# Design review: an antibody Fv against a WG repeat-containing protein

The target, a WG repeat-containing protein from the Terrabacteria group, presents a surface of β-strands edged by loops. The area covered by the antibody mixes exposed aromatic and aliphatic side chains with acids and arginines.

Target sequence: MVTMLFTFNEKGLIDTVYTDSRGRIVDDKIVPTPWQGRFWNYAEHSGMLVPLDGEVAWLLPDSIKPYWRGHITKIDYEFAQ

Starting Fv: VH: QVQLQQSGAELVKPGASVKLSCKASGYGSLYKDIHWVKQRPGQGLEWIGEILIYYGSKNYNQIFEGKATLTVDKSSTTAYLQLSSLTSEDSAVYYCARAAGSYTGLSYWGQGTSVTVSS VL: DIVMTQSPSSLTVTAGEKVTMTCKSSQSLLDSSSGLNFLTWYQQIPGQPPKLLIYWASTRHSGVPDRFTGSGSGTDFTLTISSVQAEDLAVYYCQNNLYNVYTFGVGTKLELK

Predicted complex (target, then binder):
């Protein structure tokens, strides 16, 4: 089971996501490693606030190591009925 | 409400070590990075490093590697700055600080801890 | 590493005047993914901790008066105070936070006559 922990900024929007154990490939082996997602730059789309920017990082004992950043340029919603 | 309470002033001898504390309170503080900043009398701000209280993951300004050691006690939501091999150049006020959100700057600051290194 | 250069080192002005100070980075602070400039401004009143003024070069932090305006992009940034008031006497610092090494400039000291 993988538990995800969410934290929030001062406006009550998601700031970070953590998991204690995510599969990290090191020398062709999978090593369980703490992991962080970050979200910022919220914009309103169709009445919803969406973080346009995100980053993911490995949480190593002596390093916070980002390995991906993304930016959303277009969002379309489909709502379940 | 977020608060950062720092330990009291230190008077220490050259060559010794000192360990400063920053107790974070308020919802979510356990899961935020704590930054440490040095300010010598009449001089500017120097970023020392950051540490995530819950996981202990840290980054250092390379000029403080070997001088500064960042640690945490997550059960008390406290970050620590240890300074080793003290010299007069280490006499400064040391602040802890944290951001409200990712990449939005340091919006919460402790009151600072004065360290005086005297022979 | 990134060097942050602030100018001038000090300013002496009369209350109500417009003040402009600059911050230059040795490398671009434009995050190519987000298009945001990761440049932050702080105010430090004597005897107090720094206070956050502006992040992402031009976004005012909550509670910061409208007279404070940040601008610029890439390597060149400006903090403007449109009408200086007595409570604005402080040292102003810029900071890089793009590369996870959060370098400060040396500061600009603002004084009133």

All structures and binding outcomes described here are computational predictions, not measurements. Numbering is sequential along each chain. Antibody residues are marked VH or VL, and unmarked residues belong to the target.

Initially, CDR-H1 lies against Leu5, Thr7 and Tyr18, and CDR-H2 follows the stretch from Leu59 to Ile64. CDR-H3 reaches Glu10, Asp15, Arg38 and Trp40, while VL covers Trp40, Asn41, Asp53 and Arg69. Each variant is compared with the parent sequence, the best design at that point.

## The Leu59–Ile64 edge and the Asp15 site

VH Asn59Tyr, in CDR-H2, ranks worse than the parent sequence. The asparagine hydrogen-bonds to the backbone of Ile64, whereas tyrosine finds no lasting partner. Nearby VH Leu52 and VH Ser57 also lose packing, suggesting that the larger ring disturbs the loop.

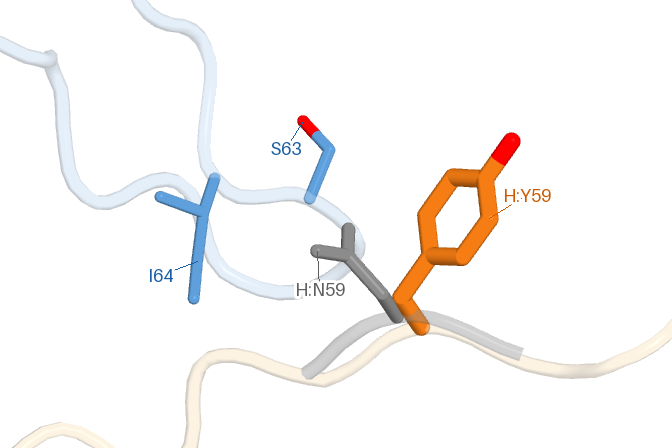
VH Asn59Tyr beside Ser63 and Ile64, with the old side chain in gray, the new one in orange and target residues in blue. Only one of the repeated predictions is pictured each time, with dashes for its possible hydrogen bonds; the description keeps to bonds found in a majority of the models.

With VH Ser102Glu in CDR-H3, the modelled interface deteriorates sharply. Serine hydrogen-bonds to Asp15 through both backbone and side chain and rests against Arg38. The variant cannot be placed reliably, plausibly because glutamate crowds the site and faces another acid.

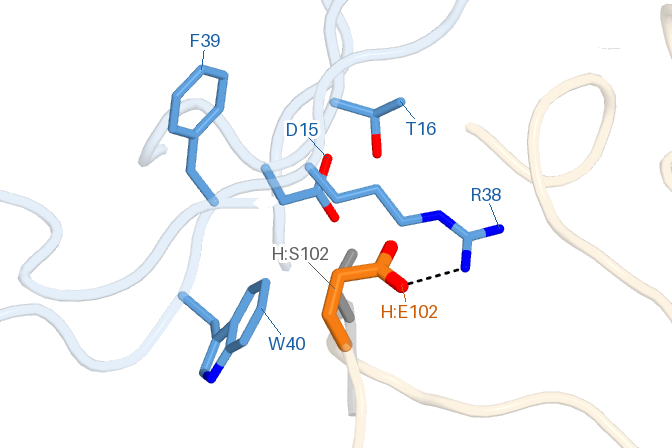
VH Ser102Glu with target Asp15, Arg38 and Trp40.

VH Ser57Tyr is predicted to diminish binding. This CDR-H2 serine sits against Leu59 and Ile64 and hydrogen-bonds to the Leu60 backbone. Tyrosine reaches Pro34 and Leu59 but gives up that bond, and VH Asn59 loses its bond to Ile64. The new packing apparently cannot compensate.

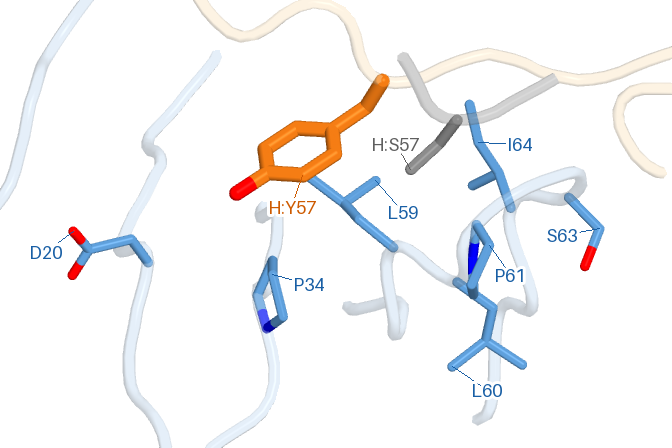
VH Ser57Tyr with target Pro34, Leu59, Leu60 and Ile64.

VH Ser102Asp ranks far worse. In place of the serine's bonds to Asp15, the model offers no dependable binding arrangement. Aspartate is shorter than glutamate, so length alone seems an unlikely explanation, and repulsion from Asp15 probably contributes.

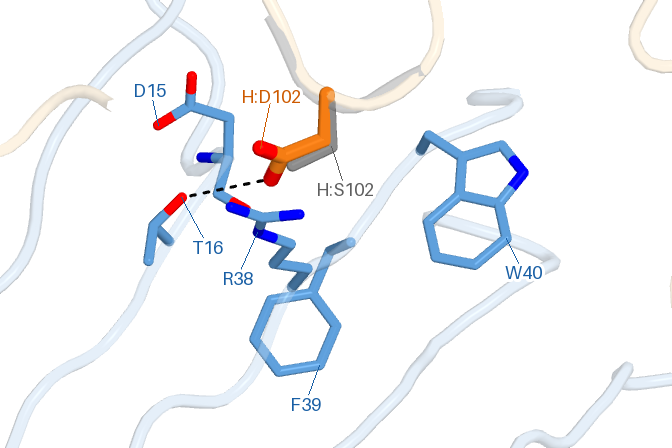
VH Ser102Asp with target Asp15, Arg38 and Trp40.

## CDR-L1 beside Asp53

VL Ser34Gly improves the modelled interface and enters the parent sequence. Serine lies against Asp53, while glycine only grazes Asp53 and His71, and VL Asp31 now sits near the like-charged Asp53. These contacts do not explain the gain, though glycine may let the loop relax.

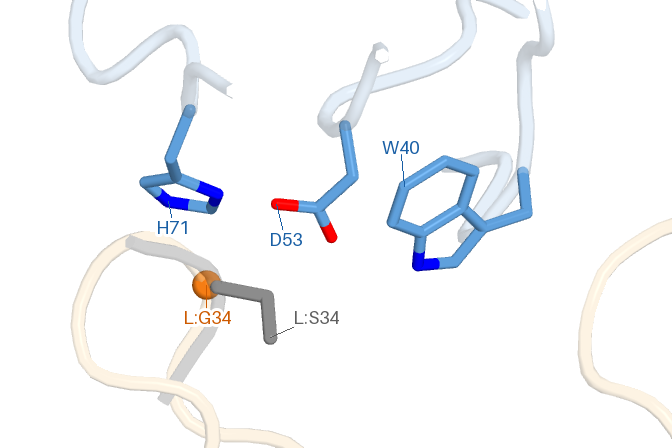
VL Ser34Gly with target Trp40, Asp53 and His71.

## The Tyr18 and Leu59 patch

Together, VH Tyr31Ile, VH Leu52Pro and VL Tyr99His are predicted to be strongly deleterious. In the parent, VH Tyr31 covers Leu5 and Thr7 and bonds through its backbone to Tyr18. VH Leu52 touches Tyr18 and Leu59, while VL Tyr99 has no consistent contact. The variant's placement is uncertain. Lost aromatic packing or a proline-distorted CDR-H2 could be responsible, but the effects cannot be separated.

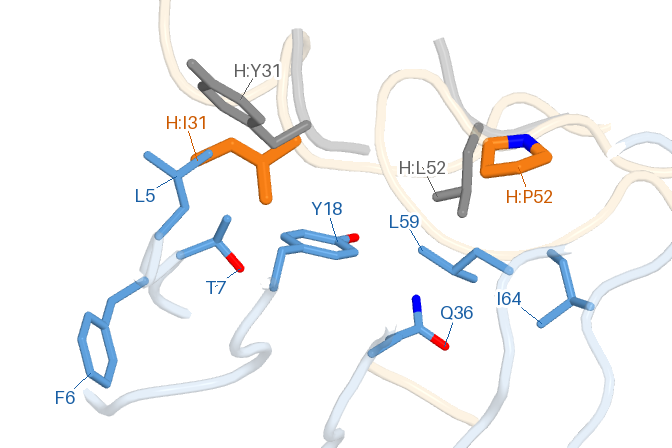
VH Tyr31Ile and VH Leu52Pro laid onto the parent's pose, with target Leu5, Thr7, Tyr18 and Leu59.

The modelled interaction gets much weaker with VH Tyr55Leu, VH Gly101Phe and VL Asn100Lys. Leucine keeps the tyrosine's contacts with Pro34 and Leu59 but loses Tyr18 and the hydrogen bond to Asp20. Phenylalanine presses on Asn9 and Asp15, which glycine only skimmed, while CDR-H3 loses its hold on Glu10. The lysine exchanges packing at Pro66 for a faint touch on Ile64. Any of these changes may contribute.

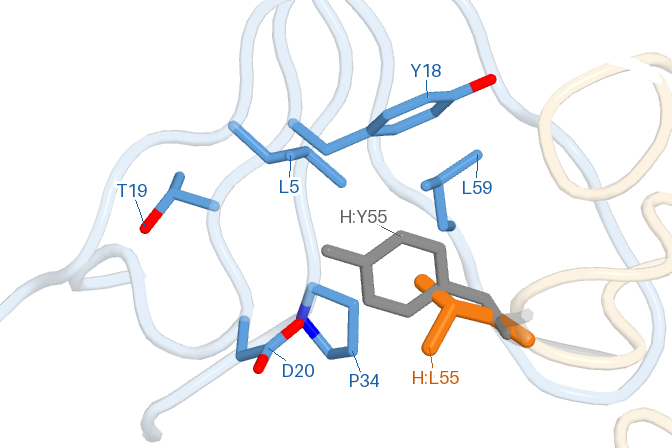
VH Tyr55Leu with target Tyr18, Asp20, Pro34 and Leu59.

VH Ser57Tyr, repeated on the parent carrying VL Gly34, ranks far worse. The ring now lies along Leu59, Leu60 and Pro61, but the bonds to the Leu60 and Ile64 backbones vanish again, and VH Tyr55 leaves Pro34. This edge appears to suit a small hydroxyl side chain.

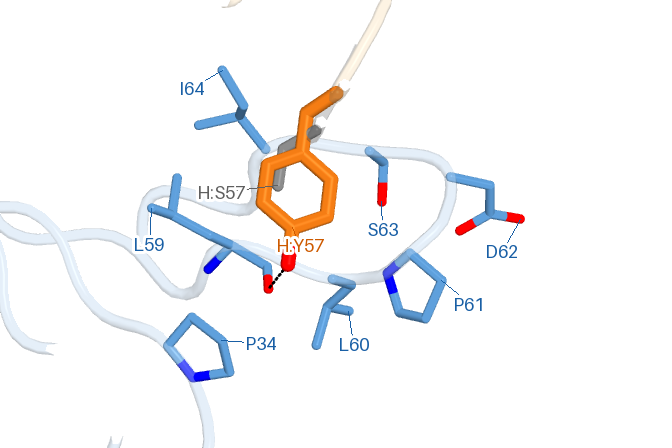
VH Ser57Tyr with target Leu59, Leu60, Pro61 and Ile64.

## The Glu10 loop

VH Ala100Gly, in CDR-H3, is predicted to boost binding and is carried forward. Alanine simply rests on Glu10, whereas glycine makes a backbone-to-backbone hydrogen bond with it. VH Ser107 and VL His61 also gain bonds to Glu10, and VH Lys32 bonds to the Phe8 backbone. Removing the methyl group probably lets this target loop settle closer.

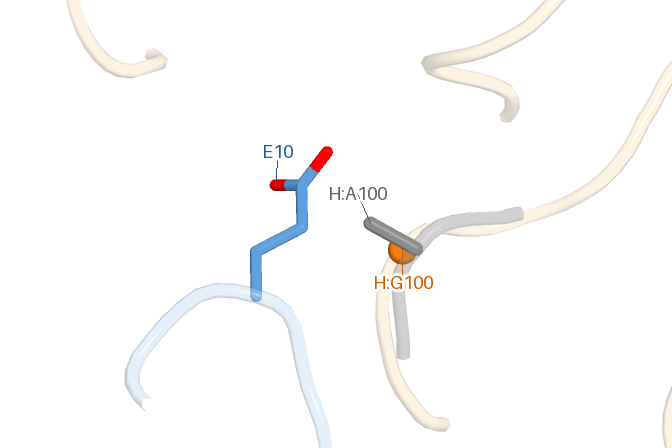
VH Ala100Gly with target Glu10.

## The Asp62 turn and the central strands

Combining VH Tyr55Lys, VH Lys58Leu and VH Ser102Leu makes the modelled interface deteriorate severely. In the parent, the tyrosine spans Tyr18, Pro34 and Leu59 and bonds to Asp20, the lysine lies against Asp62, and the serine bonds to Asp15 and Arg38. No trustworthy pose emerges for the variant. That echoes the other VH Ser102 replacements, although this mutation is not isolated here.

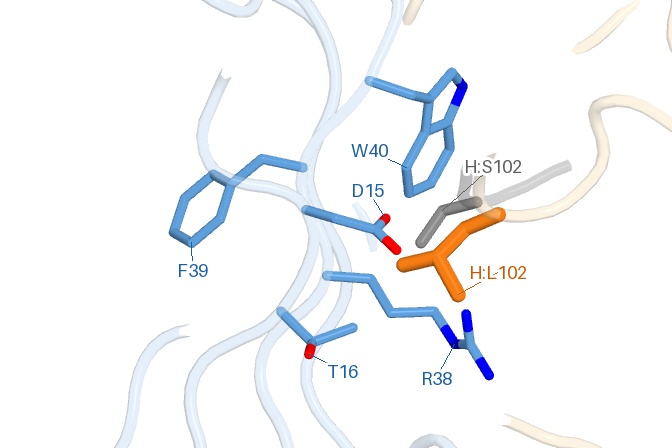
VH Ser102Leu laid onto the parent's pose, with target Asp15, Arg38 and Trp40.

VH Lys58Tyr is predicted to be neutral and is not kept. Both side chains lie against Asp62, so the positive charge seems dispensable. A new backbone bond to Ile64 may offset the one that VH Asn59 loses.

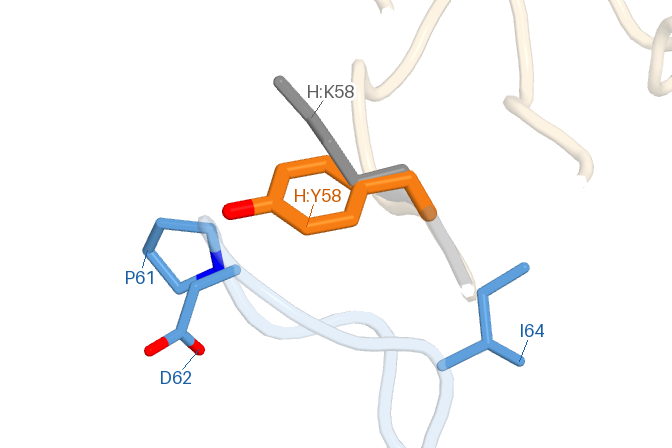
VH Lys58Tyr with target Pro61, Asp62 and Ile64.

## Around Glu10, Arg38 and Arg69

With VH Asp33Pro, VL His61Tyr and VL Leu98Asp, the modelled interaction gets stronger, and all three join the parent sequence. In CDR-L3, aspartate forms a salt bridge with Arg69, which leucine hardly reached. In CDR-L2, tyrosine keeps the histidine's hydrogen bond to Glu10 and adds packing. Proline gives up the CDR-H1 salt bridge to Arg38.

Elsewhere, VH Tyr27 engages Phe8 and VH Lys58 bonds to the Ser63 backbone, while VH Gly100 and VH Ser107 lose their bonds to Glu10. The gains seem to outweigh the losses, but no single mutation can be credited.

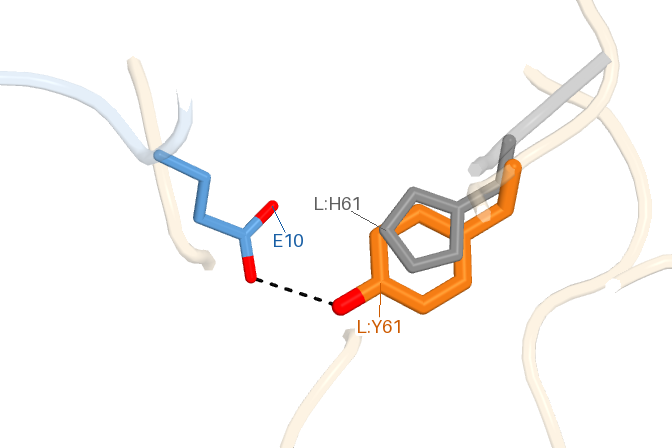
VL His61Tyr with target Glu10.

The variant carrying VH Ser57Thr, VL Leu36Met and VL Tyr61Ala ranks worse. Threonine preserves the bond to the Leu60 backbone and methionine still touches Asn41, but alanine loses the tyrosine's grip on Glu10. That loss is a plausible cause, although the bonds from VH Asn59 to Ile64 and VH Ser102 to Arg38 also disappear.

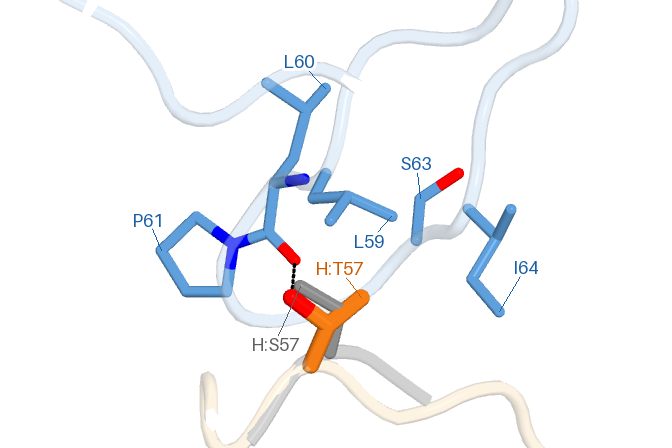
VH Ser57Thr with target Leu59, Leu60 and Ile64.

VH Tyr103Ile, in CDR-H3, is predicted to diminish binding greatly. Isoleucine retains packing against Arg38 and Trp40 but cannot make the tyrosine's hydrogen bonds to Glu55 and Arg69. VH Ser102 also loses its bond to Arg38. Hydrophobic bulk alone appears insufficient among these charged residues.

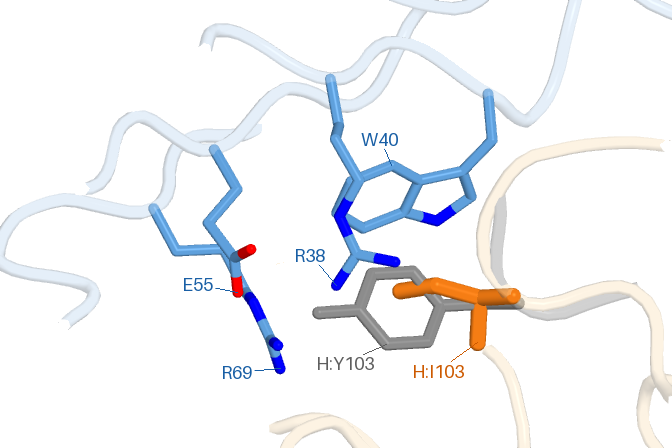
VH Tyr103Ile with target Arg38, Trp40, Glu55 and Arg69.

## The flanks at Tyr18, Asp53 and Pro61

VH Tyr31Gly, VH Tyr55Asp and VL Gly35Pro together rank far worse. Glycine forfeits the ring's packing on Leu5, Thr7 and Tyr18. Aspartate bonds to Tyr18 but abandons Asp20, Pro34 and Leu59, and VH Ser57 loses its Leu60 bond. Proline makes closer contact with His71, and VH Tyr54 gains contacts with Leu5 and Tyr18, apparently too little to replace the missing rings.

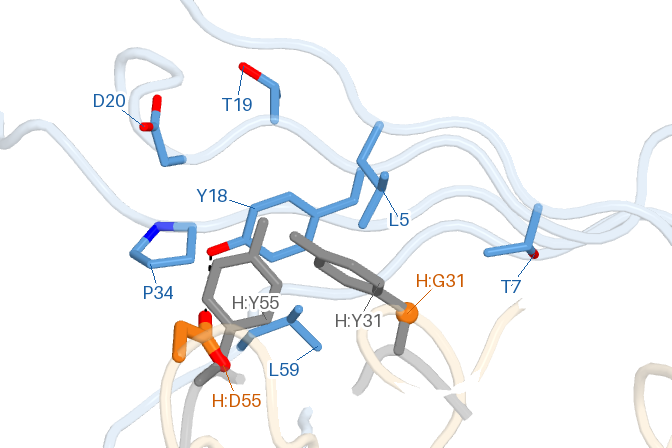
VH Tyr55Asp and VH Tyr31Gly with target Leu5, Thr7, Tyr18, Asp20 and Pro34.

VL Asp31Glu leaves the ranking essentially unchanged, so the parent stands. Either acid forms a salt bridge with Arg69 while sitting near Asp53, suggesting that extra length does little to this balance of charges.

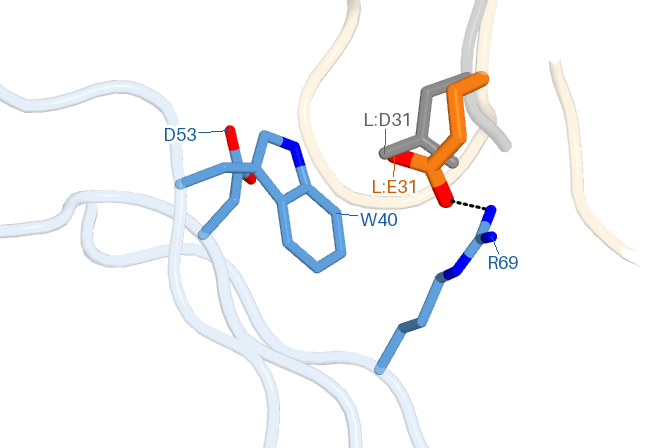
VL Asp31Glu with target Trp40, Asp53 and Arg69.

The combination of VH Tyr31Arg, VL Gly35Asp and VL Leu36Ile is predicted to be neutral and is not adopted. Arginine loses Thr7 but keeps the packing on Leu5 and Tyr18 and the backbone bond, so its long side chain may partly substitute for the ring. Aspartate adds a hydrogen bond to Asn41 but brings negative charge near Asp53. Isoleucine touches Asn41 as leucine did.

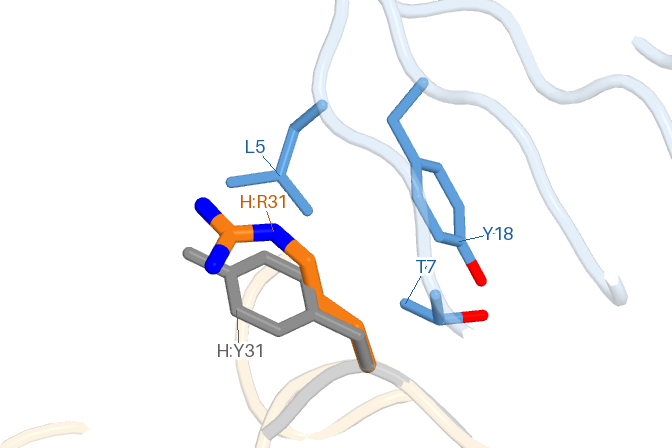
VH Tyr31Arg with target Leu5, Thr7 and Tyr18.

With VH Gly56Thr, the modelled interaction stays about the same, and glycine is retained. Both residues only brush Pro61, so this CDR-H2 position probably contributes little directly.

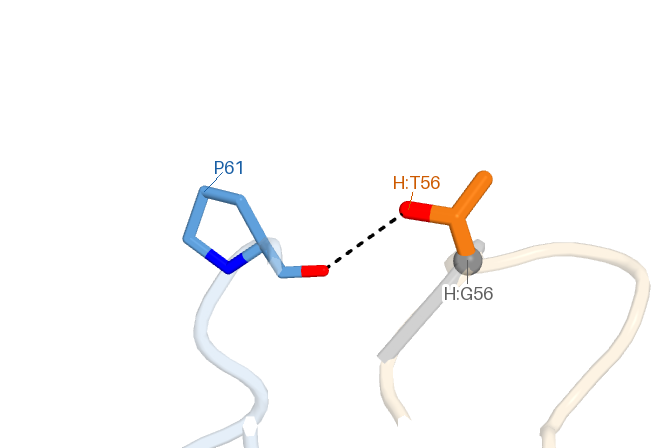
VH Gly56Thr with target Pro61.

## The whole interface

The best design carries VH Asp33Pro, VH Ala100Gly, VL Ser34Gly, VL His61Tyr and VL Leu98Asp. It ranks far better than the starting Fv, and its interface is predicted with confidence.

Final Fv: VH: QVQLQQSGAELVKPGASVKLSCKASGYGSLYKPIHWVKQRPGQGLEWIGEILIYYGSKNYNQIFEGKATLTVDKSSTTAYLQLSSLTSEDSAVYYCARAGGSYTGLSYWGQGTSVTVSS VL: DIVMTQSPSSLTVTAGEKVTMTCKSSQSLLDSSGGLNFLTWYQQIPGQPPKLLIYWASTRYSGVPDRFTGSGSGTDFTLTISSVQAEDLAVYYCQNNDYNVYTFGVGTKLELK

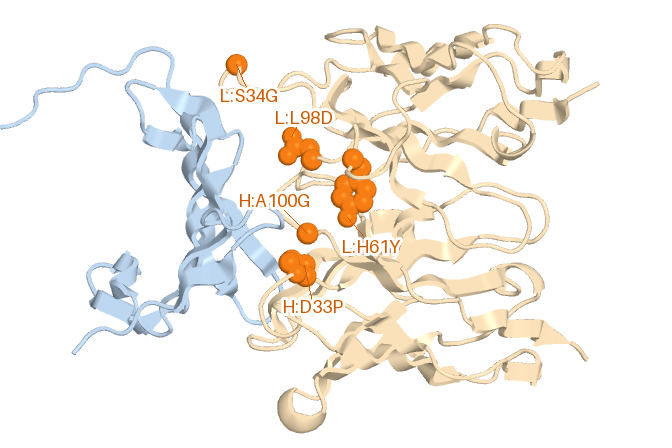
The final complex, with the target in pale blue, the antibody in pale orange and side chains that differ from the start as orange spheres.

At the centre, the predictions favor a small hydrogen-bonding serine at VH 102, facing Asp15 and Arg38, and a tyrosine at VH 103 that covers Trp40 while bonding to Glu55 and Arg69. Along the Leu59–Ile64 edge, they favor compact polar residues at VH 57 and VH 59 that bond to the target backbone. Glycine is preferred at VH 100 and VL 34.

Evidence from combined mutations is less direct. It supports tyrosine at VH 55, a side chain long enough to cover Leu5 and Tyr18 at VH 31, and the set of VH Pro33, VL Tyr61 against Glu10 and VL Asp98 against Arg69. VH 56, VH 58 and VL 31 tolerate the replacements tried.

The predictions argue against acids at VH 102, bulky rings at VH 57 or VH 59, and trading the hydrogen bonds of VH Tyr103 for purely hydrophobic packing.